# Designing a minibinder against a Uma2 family endonuclease

Our target was a Uma2 family endonuclease from the Terrabacteria group, or possibly one domain of it: MIRLGILSDDDPVELLDGWLVYKMPKNPPHRATTKLTRNALEAVIPEGWYVDTQEPITLADSEPEPDVVVVRGNTRDYLERHPGASDIALIIEVADSTLERECPGDTLRERTSKQRLYARAGIPIYWIKLLCI

Our starting minibinder had this sequence: LKYFKLLILILKFVLSVDPGISAKEITSKLRKIVKRFLEENDDDDDDDDEVEIYTRNGELIFSQ

This is the structural model for those sequences.
Amino acid sequence: MIRLGILSDDDPVELLDGWLVYKMPKNPPHRATTKLTRNALEAVIPEGWYVDTQEPITLADSEPEPDVVVVRGNTRDYLERHPGASDIALIIEVADSTLERECPGDTLRERTSKQRLYARAGIPIYWIKLLCI
Amino acid sequence: LKYFKLLILILKFVLSVDPGISAKEITSKLRKIVKRFLEENDDDDDDDDEVEIYTRNGELIFSQ
Repeated sequence: MIRLGILSDDDPVELLDGWLVYKMPKNPPHRATTKLTRNALEAVIPEGWYVDTQEPITLADSEPEPDVVVVRGNTRDYLERHPGASDIALIIEVADSTLERECPGDTLRERTSKQRLYARAGIPIYWIKLLCI
Repeated sequence: LKYFKLLILILKFVLSVDPGISAKEITSKLRKIVKRFLEENDDDDDDDDEVEIYTRNGELIFSQ
């Protein structure tokens, strides 16, 4: 049996504007920043909202997996669907500036495409944190 | 890091806005929050991460 590039459940992809796009790698500083951001928000988030990390949300033609997201309700509200744009108060993406330098030409366009995607969806705040490594 | 305070201020504002407020008014109020924060917290730490913040109409309201 010959395996010829078939996608599997373990492939690190997101659905963006109708396309499956490989996600950028997440190194230790990125993972640490994501966790620290989640913890800080969880310490102050009011009842009726929760913080999630790296889980899908559903937009038109897209299911991105934002690094950190503030979502209305609780996990039990999303047993049948992912959160949509109207359920979300804030998206935070963590970007690795070293990886952006090493991926010629594509990283800036990806950031611009995600900004436009979230703006079209009406996400109230889109926050980008650039790591300096 | 140093921008966690700003993140919290912005989050609390976003969770408190009235449903009828316009995107332009939200953006204007967010710009004021950022400006006041920077005036009150300058020089705490200046060798750290860069941040870009966008509001729902796609406008960049802060970049360092």

Every structure and outcome here was computed, so the verdicts reflect predicted interfaces and not measured affinities.

## The first helix and the pairing strand

Let's begin with a candidate that made four mutations in the binder: Tyr3 to His, Phe4 to Trp, Ile10 to Phe and Tyr54 to Asp. In the prediction it came out far behind the starting design, our reference until something beat it.

On the binder's first helix, Tyr3 and Ile10 had leaned on the target's Trp127, while Phe4 had covered the target's Leu36, Thr37 and Ala40. On the binder's strand, Tyr54 had rested against the target's Gln115, Tyr126 and Ile128. With all four changed, the binder could not be placed reliably, and no single mutation could be blamed.

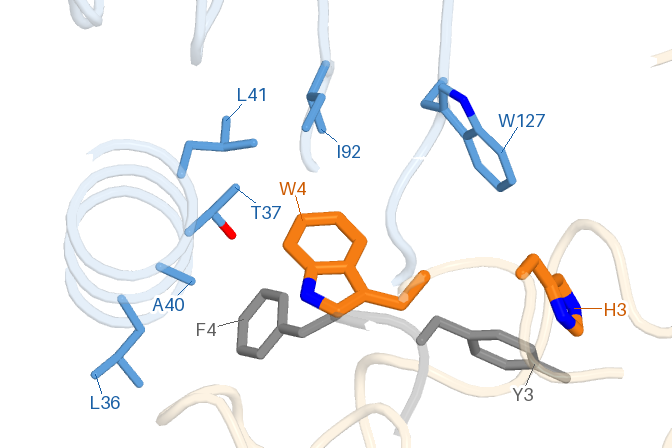
Phe4 to Trp and Tyr3 to His near the target's Leu36, Ala40 and Trp127, with old side chains gray, new ones orange and target residues blue. Each close-up shows one of several predicted models, with close polar atoms joined by dashes; the description keeps to bonds found in a majority of the models.

Next came a single mutation on the binder's strand, Val51 to Lys. It was predicted to destabilize the complex severely. The valine had packed against the target's Trp127, whereas the lysine lay against the target's Leu130, and the binder's Leu11 also lost touch with the target's Leu90. The likely lesson was that a flexible, charged side chain made a poor substitute for a compact hydrophobic one beside that tryptophan.

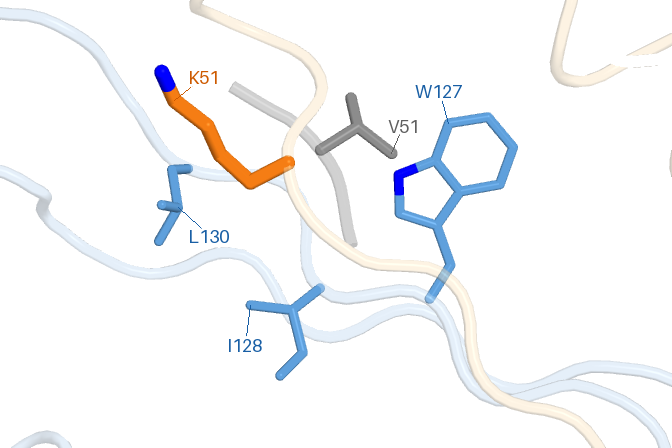
Val51 to Lys beside the target's Trp127, Ile128 and Leu130.

What about Val51 to Phe, together with Glu50 to Lys next door? This candidate came out about level in the prediction and was not kept. The phenylalanine stayed on the target's Trp127 and reached its Lys129. The new lysine preserved the backbone pairing with the target's Leu130 and added a hydrogen bond from its own backbone to the target's Lys129.

Elsewhere, gains and losses may have cancelled. The binder's Tyr3, for instance, gained a hydrogen bond to the target's Thr37, while the binder's Leu7 and Leu11 left the target's Leu90.

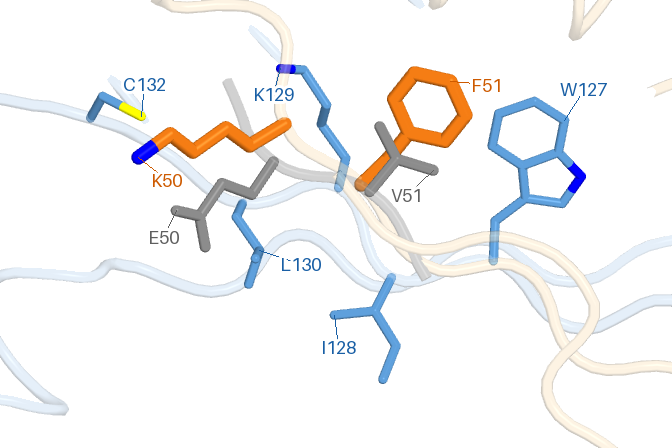
Glu50 to Lys and Val51 to Phe along the target's Trp127, Lys129 and Leu130.

Leu1 to Phe, Asp48 to Ser, Val51 to Lys and Glu52 to Asp then arrived together, and fell far behind in the prediction. The binder's Leu1 and Asp48 had only grazed the target, but its Glu52 had formed a salt bridge with the target's Arg111, which a shorter aspartate might struggle to reach. No trustworthy arrangement emerged to check that idea, and remember that Val51 to Lys had already been costly alone.

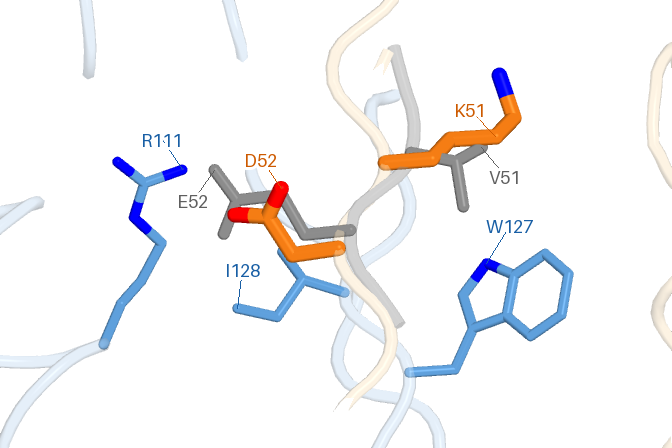
Glu52 to Asp and Val51 to Lys with the target's Arg111, Trp127 and Ile128.

At opposite ends of the first helix, Tyr3 to Trp and Leu15 to Tyr were jointly predicted to destabilize the complex greatly. The binder's Tyr3 had touched the target's Trp127, and the binder's Leu15 had nestled against the target's Pro46 and Trp49. Both replacements were bulkier, so crowding was plausible, but the binder's position became too uncertain to tell.

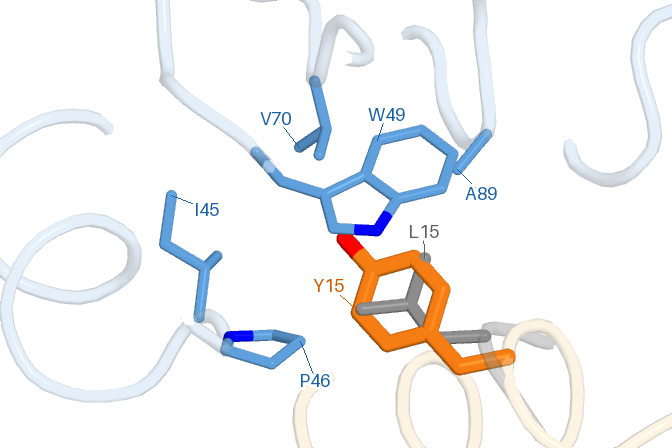
Leu15 to Tyr near the target's Pro46, Trp49 and Val70.

Tyr3 to Trp appeared again, now with Glu52 to Arg, and the pair came out behind in the prediction. The tryptophan merely brushed the target's Trp127 and Lys129. The arginine kept the backbone hydrogen bond and packing with the target's Ile128, but put a positive charge beside the target's Arg111, where the salt bridge had been. Repulsion, looser helix packing or both could have been responsible.

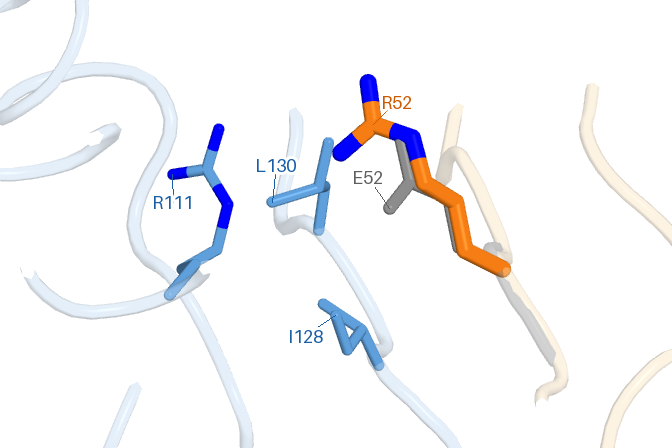
Glu52 to Arg beside the target's Arg111, Ile128 and Leu130.

## The loop after the strand and the neighboring hydrophobic face

Now consider Val14 to Leu on the first helix, with Arg56 to Asn in the loop after the strand. The prediction put this candidate behind the reference. The asparagine preserved the arginine's contacts with the target's Gly122 and Pro124. The leucine still touched the target's Pro124 and Ile125 but lost its Ala89, and the binder's Leu7 and Glu52 each lost some packing too. That hinted at a less well seated helix, although the leucine was never tested alone.

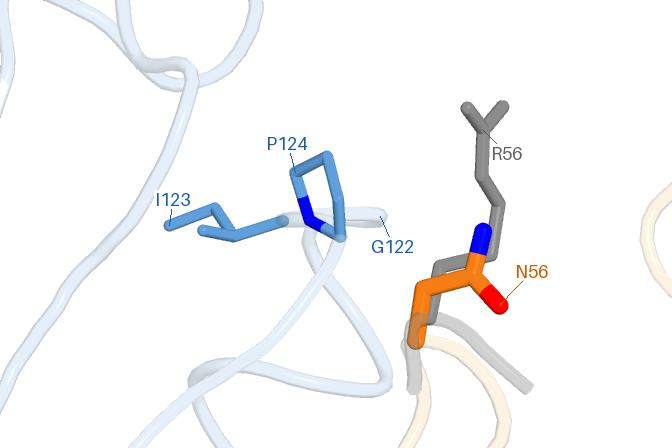
Arg56 to Asn next to the target's Gly122, Ile123 and Pro124.

Another candidate combined Leu1 to Trp, Phe4 to Trp, Glu50 to Asp and Thr55 to Val. A large destabilization was predicted. The binder's Leu1 and Thr55 had been marginal contacts, whereas its Phe4 had packed against a target helix and its Glu50 had paired with the target's Leu130. Two large rings near the binder's amino terminus may have been hard to accommodate, but there was no dependable structure to confirm it.

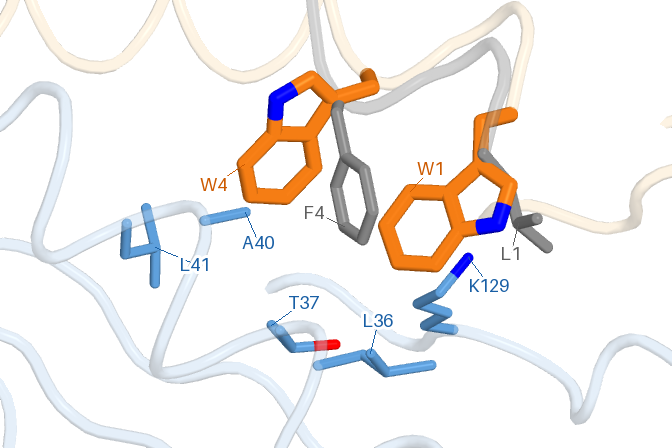
Phe4 to Trp and Leu1 to Trp near the target's Leu36, Ala40 and Lys129.

How about Ile10 to Val, Leu15 to Ala, Ile53 to Phe and Tyr54 to Phe? They landed far behind in the prediction, with no clear docking position. The first two trimmed helix side chains that had covered the target's Ile125, Trp127, Pro46 and Trp49. The others added bulk beside the target's Trp127 and removed a hydroxyl from the ring lying against the target's Gln115. Apparently, hydrophobic character alone was not enough, and shape mattered as well.

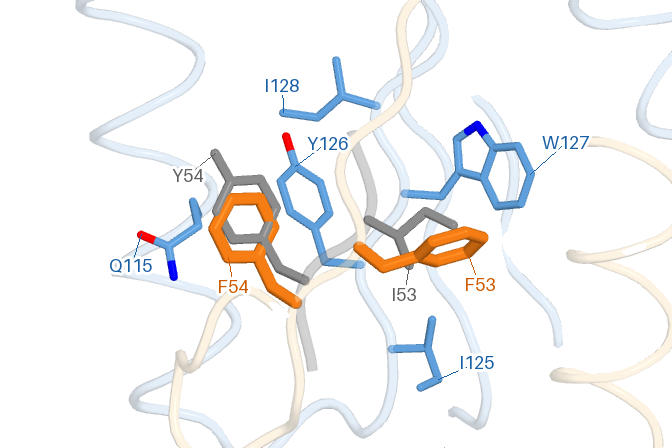
Tyr54 to Phe and Ile53 to Phe with the target's Gln115, Tyr126 and Trp127.

Leu6 to Arg with Glu52 to Pro was predicted to destabilize the complex sharply. The binder's Leu6 had rested on the target's Trp127, and the binder's Glu52 had paired backbone to backbone with the target's Ile128. Proline has no amide hydrogen to donate, so it may have broken the strand pairing, while arginine brought charge to a hydrophobic contact. The modelled complex was too uncertain to separate these effects.

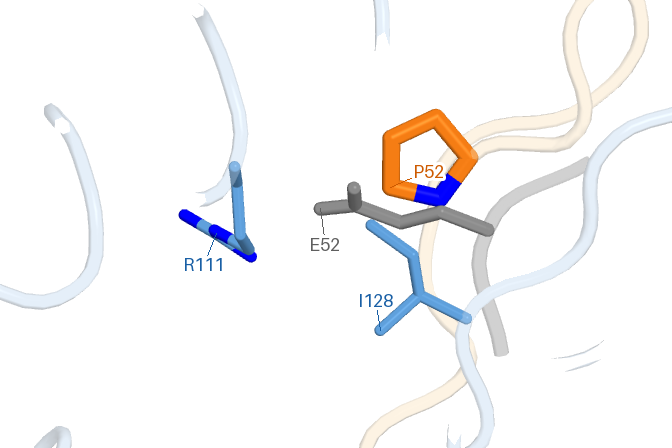
Glu52 to Pro near the target's Arg111 and Ile128.

Then came Val14 to Gln, Asp48 to Glu, Tyr54 to Asp and Gly58 to Leu, which trailed far behind in the prediction. Binder position 48 had hardly touched the target, but positions 14 and 54 had both supplied packing, and now carried strongly polar groups. The binder's Gly58 had hydrogen-bonded through its backbone to the target's Gln115, perhaps from a turn that leucine would resist. Without a credible placement, these remained guesses.

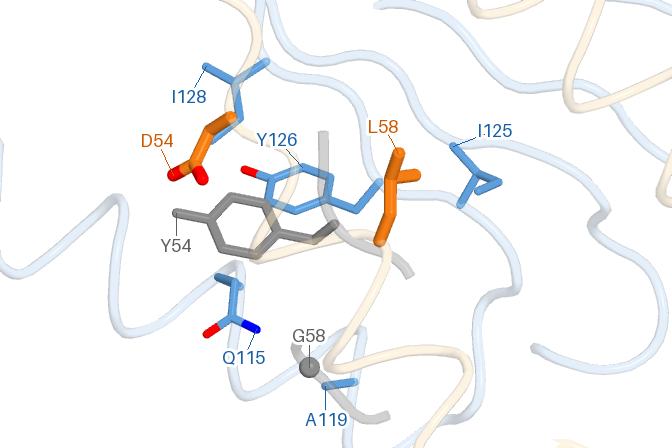
Tyr54 to Asp and Gly58 to Leu, overlaid on the reference's pose, near the target's Gln115, Ala119 and Tyr126.

## The strand and the acidic loop leading into it

Take Asp48 to Gly and Glu50 to Arg, where the binder's acidic loop entered its strand. This candidate came out ahead in the prediction and became the reference, with both mutations carried forward.

The contacts did not explain why. The glycine still only skimmed the target's Cys132, the arginine kept the same pairing and packing with the target's Leu130, and the binder's Ile10 actually lost contact with the target's Trp127. Less crowding of negative charge, or a more flexible loop, might have helped.

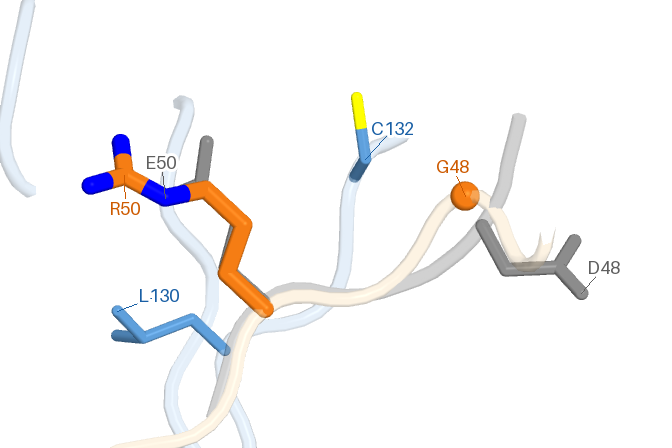
Glu50 to Arg and Asp48 to Gly beside the target's Leu130 and Cys132.

From that reference, Gly48 to Asp and Arg50 to Val were predicted to destabilize the complex. The restored aspartate packed against the target's Cys132, and the valine held on to the target's Leu130. The binder's Phe4 and Ile10 gained packing, but its Leu7 left the target's Leu90, and the binder's Asp49 lost contacts with the target's Leu131 and Cys132. This mixed picture was compatible with a preference for less negative charge here, without proving it.

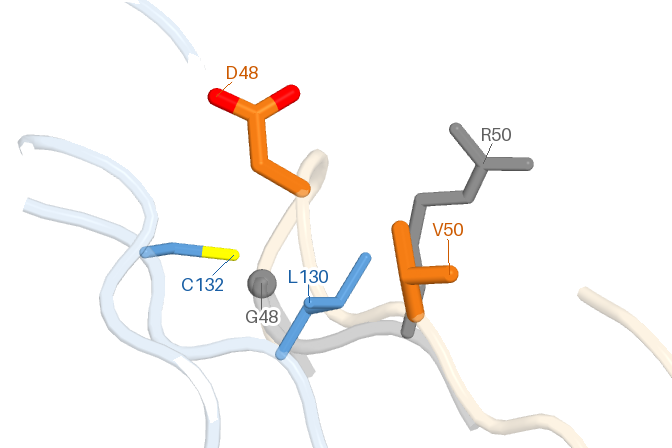
Arg50 to Val and Gly48 to Asp with the target's Leu130 and Cys132.

Now try Glu52 to Ile by itself. It was predicted to stabilize the complex, and it joined the reference. The salt bridge to the target's Arg111 disappeared, but the isoleucine kept the backbone bond and packing with the target's Ile128 and also reached the target's Leu130.

Why might that trade have paid? Exposed salt bridges are often worth little, because water competes for both charges. Isoleucine, being beta-branched, suits a strand, and here it could also cover hydrophobic neighbors.

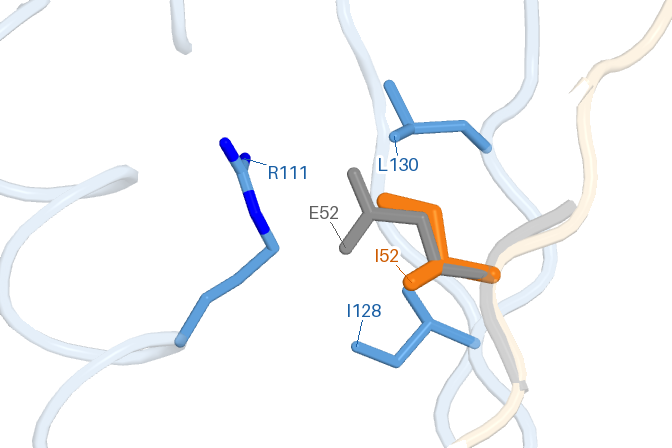
Glu52 to Ile among the target's Arg111, Ile128 and Leu130.

In the loops flanking the strand, Asp49 to Val and Asn57 to Asp left the design behind the reference in the prediction. The binder's Asp49 had made a salt bridge with the target's Lys129, packed against the target's Leu131 and hydrogen-bonded to the target's backbone at Cys132. Valine retained only packing on that lysine. Binder position 57 lost just a faint touch on the target's Ala119, so position 49 seemed the likelier cause.

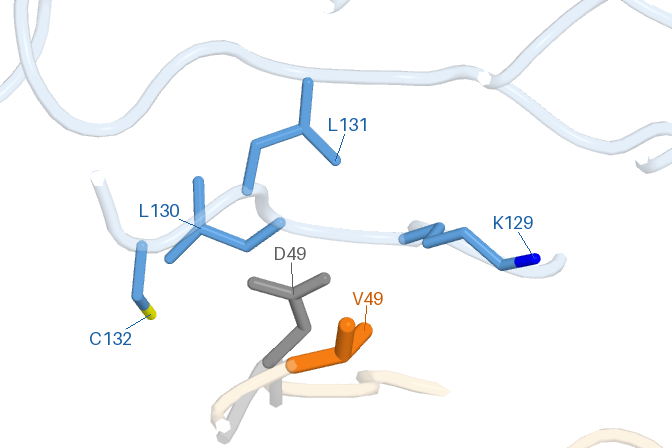
Asp49 to Val near the target's Lys129, Leu131 and Cys132.

## Both helices and the strand's far end

The next pair was Leu15 to Ile and Tyr54 to Gln, for which the prediction was a heavy destabilization. The isoleucine still met the target's Pro46 and Trp49. The glutamine picked up the target's Ala119 but lost its Ile128, and the backbone bond moved from the target's Tyr126 to its Pro124. The binder's Leu6, Leu30 and Asp49 lost packing as well. Perhaps the tyrosine ring had helped keep the strand aligned, though neither mutation was isolated.

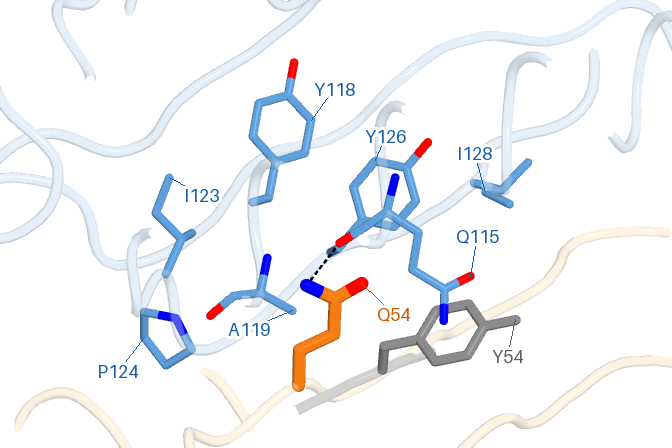
Tyr54 to Gln with the target's Gln115, Pro124, Tyr126 and Ile128.

Across the two helices, Phe4 to Trp, Leu7 to Met, Leu15 to Tyr and Leu30 to Trp came out far behind in the prediction. The binder's Leu7 had sat in a hydrophobic pocket formed by the target's Leu41, Leu90, Ile92 and Trp127, and the binder's Leu30 had touched the target's Ile125. A more flexible pocket residue and three enlarged side chains may have spoiled the fit, but the new contacts could not be established.

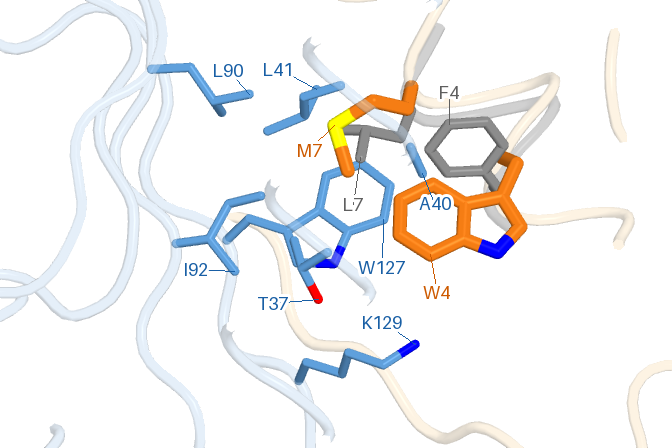
Leu7 to Met and Phe4 to Trp near the target's Leu41, Leu90, Ile92 and Trp127.

Arg56 to Gln, on its own, left the predicted stability essentially unchanged, so the reference stood. Glutamine kept the packing on the target's Gly122 and Pro124 and the backbone bond to that proline, although the binder's Tyr3, Asp49 and Thr55 shed contacts. This loop position seemed to depend more on its backbone than on its charge.

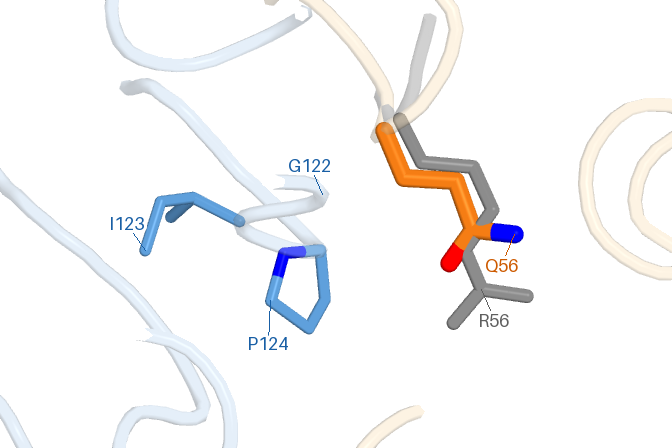
Arg56 to Gln beside the target's Gly122, Ile123 and Pro124.

Arg56 to Gln then returned alongside Phe4 to Asp, Ile26 to Met and Asp42 to Ala. Together they were predicted to stabilize the complex, and all four were kept.

The binder's Phe4, which in the reference lay on the target's Ala40 and Leu41, gave way to an aspartate that formed a salt bridge with the target's Lys129. On the second helix, the longer methionine reached the target's Pro124, where isoleucine had made no lasting contact. Binder position 42 stayed off the interface, the glutamine retained only its backbone bond, and the binder's Tyr3 and Asp49 lost some packing. The new salt bridge and methionine contact were plausible contributors, but neither could take the credit alone.

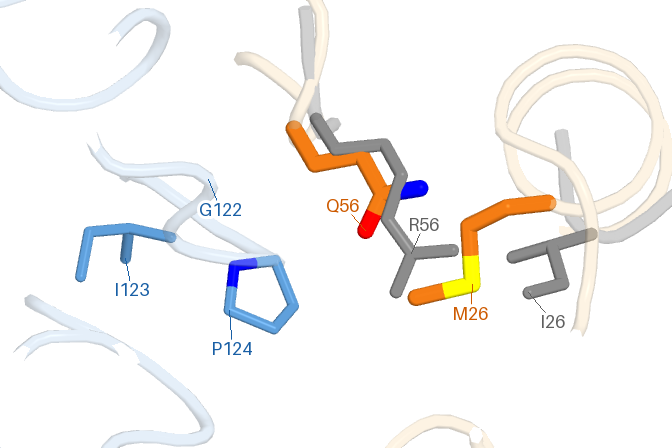
Arg56 to Gln and Ile26 to Met around the target's Gly122, Ile123 and Pro124.

## The interface as a whole

That candidate was the best overall, far ahead of the start in the prediction and with a confidently modelled interface. Here is its sequence: LKYDKLLILILKFVLSVDPGISAKEMTSKLRKIVKRFLEENADDDDDGDRVIIYTQNGELIFSQ

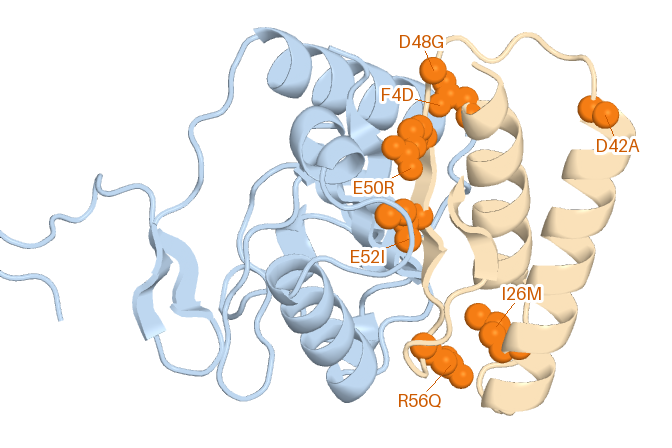
The whole final complex, with the target pale blue, the binder pale orange and side chains that differ from the start shown as orange spheres.

So what did this target want from a binder? First, the predictions favored a strand whose backbone paired, at binder positions 50, 52 and 54, with the target's Leu130, Ile128 and Tyr126, followed by a backbone bond from binder position 56 to the target's Pro124. Along that strand they favored hydrophobic side chains at 51 and 53 against the target's Trp127, isoleucine over glutamate at 52, and the original tyrosine at 54.

Second, they favored a helical face of moderately sized aliphatic residues. The binder's Leu7 filled the pocket, supported by its Leu6, Ile8, Ile10, Leu11, Val14 and Leu15, with Met26 and Leu30 contributing from the second helix. At the binder's edges, the preferred design kept Asp49 and gained Asp4, Gly48 and Arg50, though these gains, like Met26, were only seen in combinations.

As for what to avoid, the clearest predicted liability was lysine at binder position 51. On the less certain evidence of combined mutations, the predictions also disfavored proline or arginine at 52, replacing the tyrosine at 54, and loading the helices with larger aromatic rings.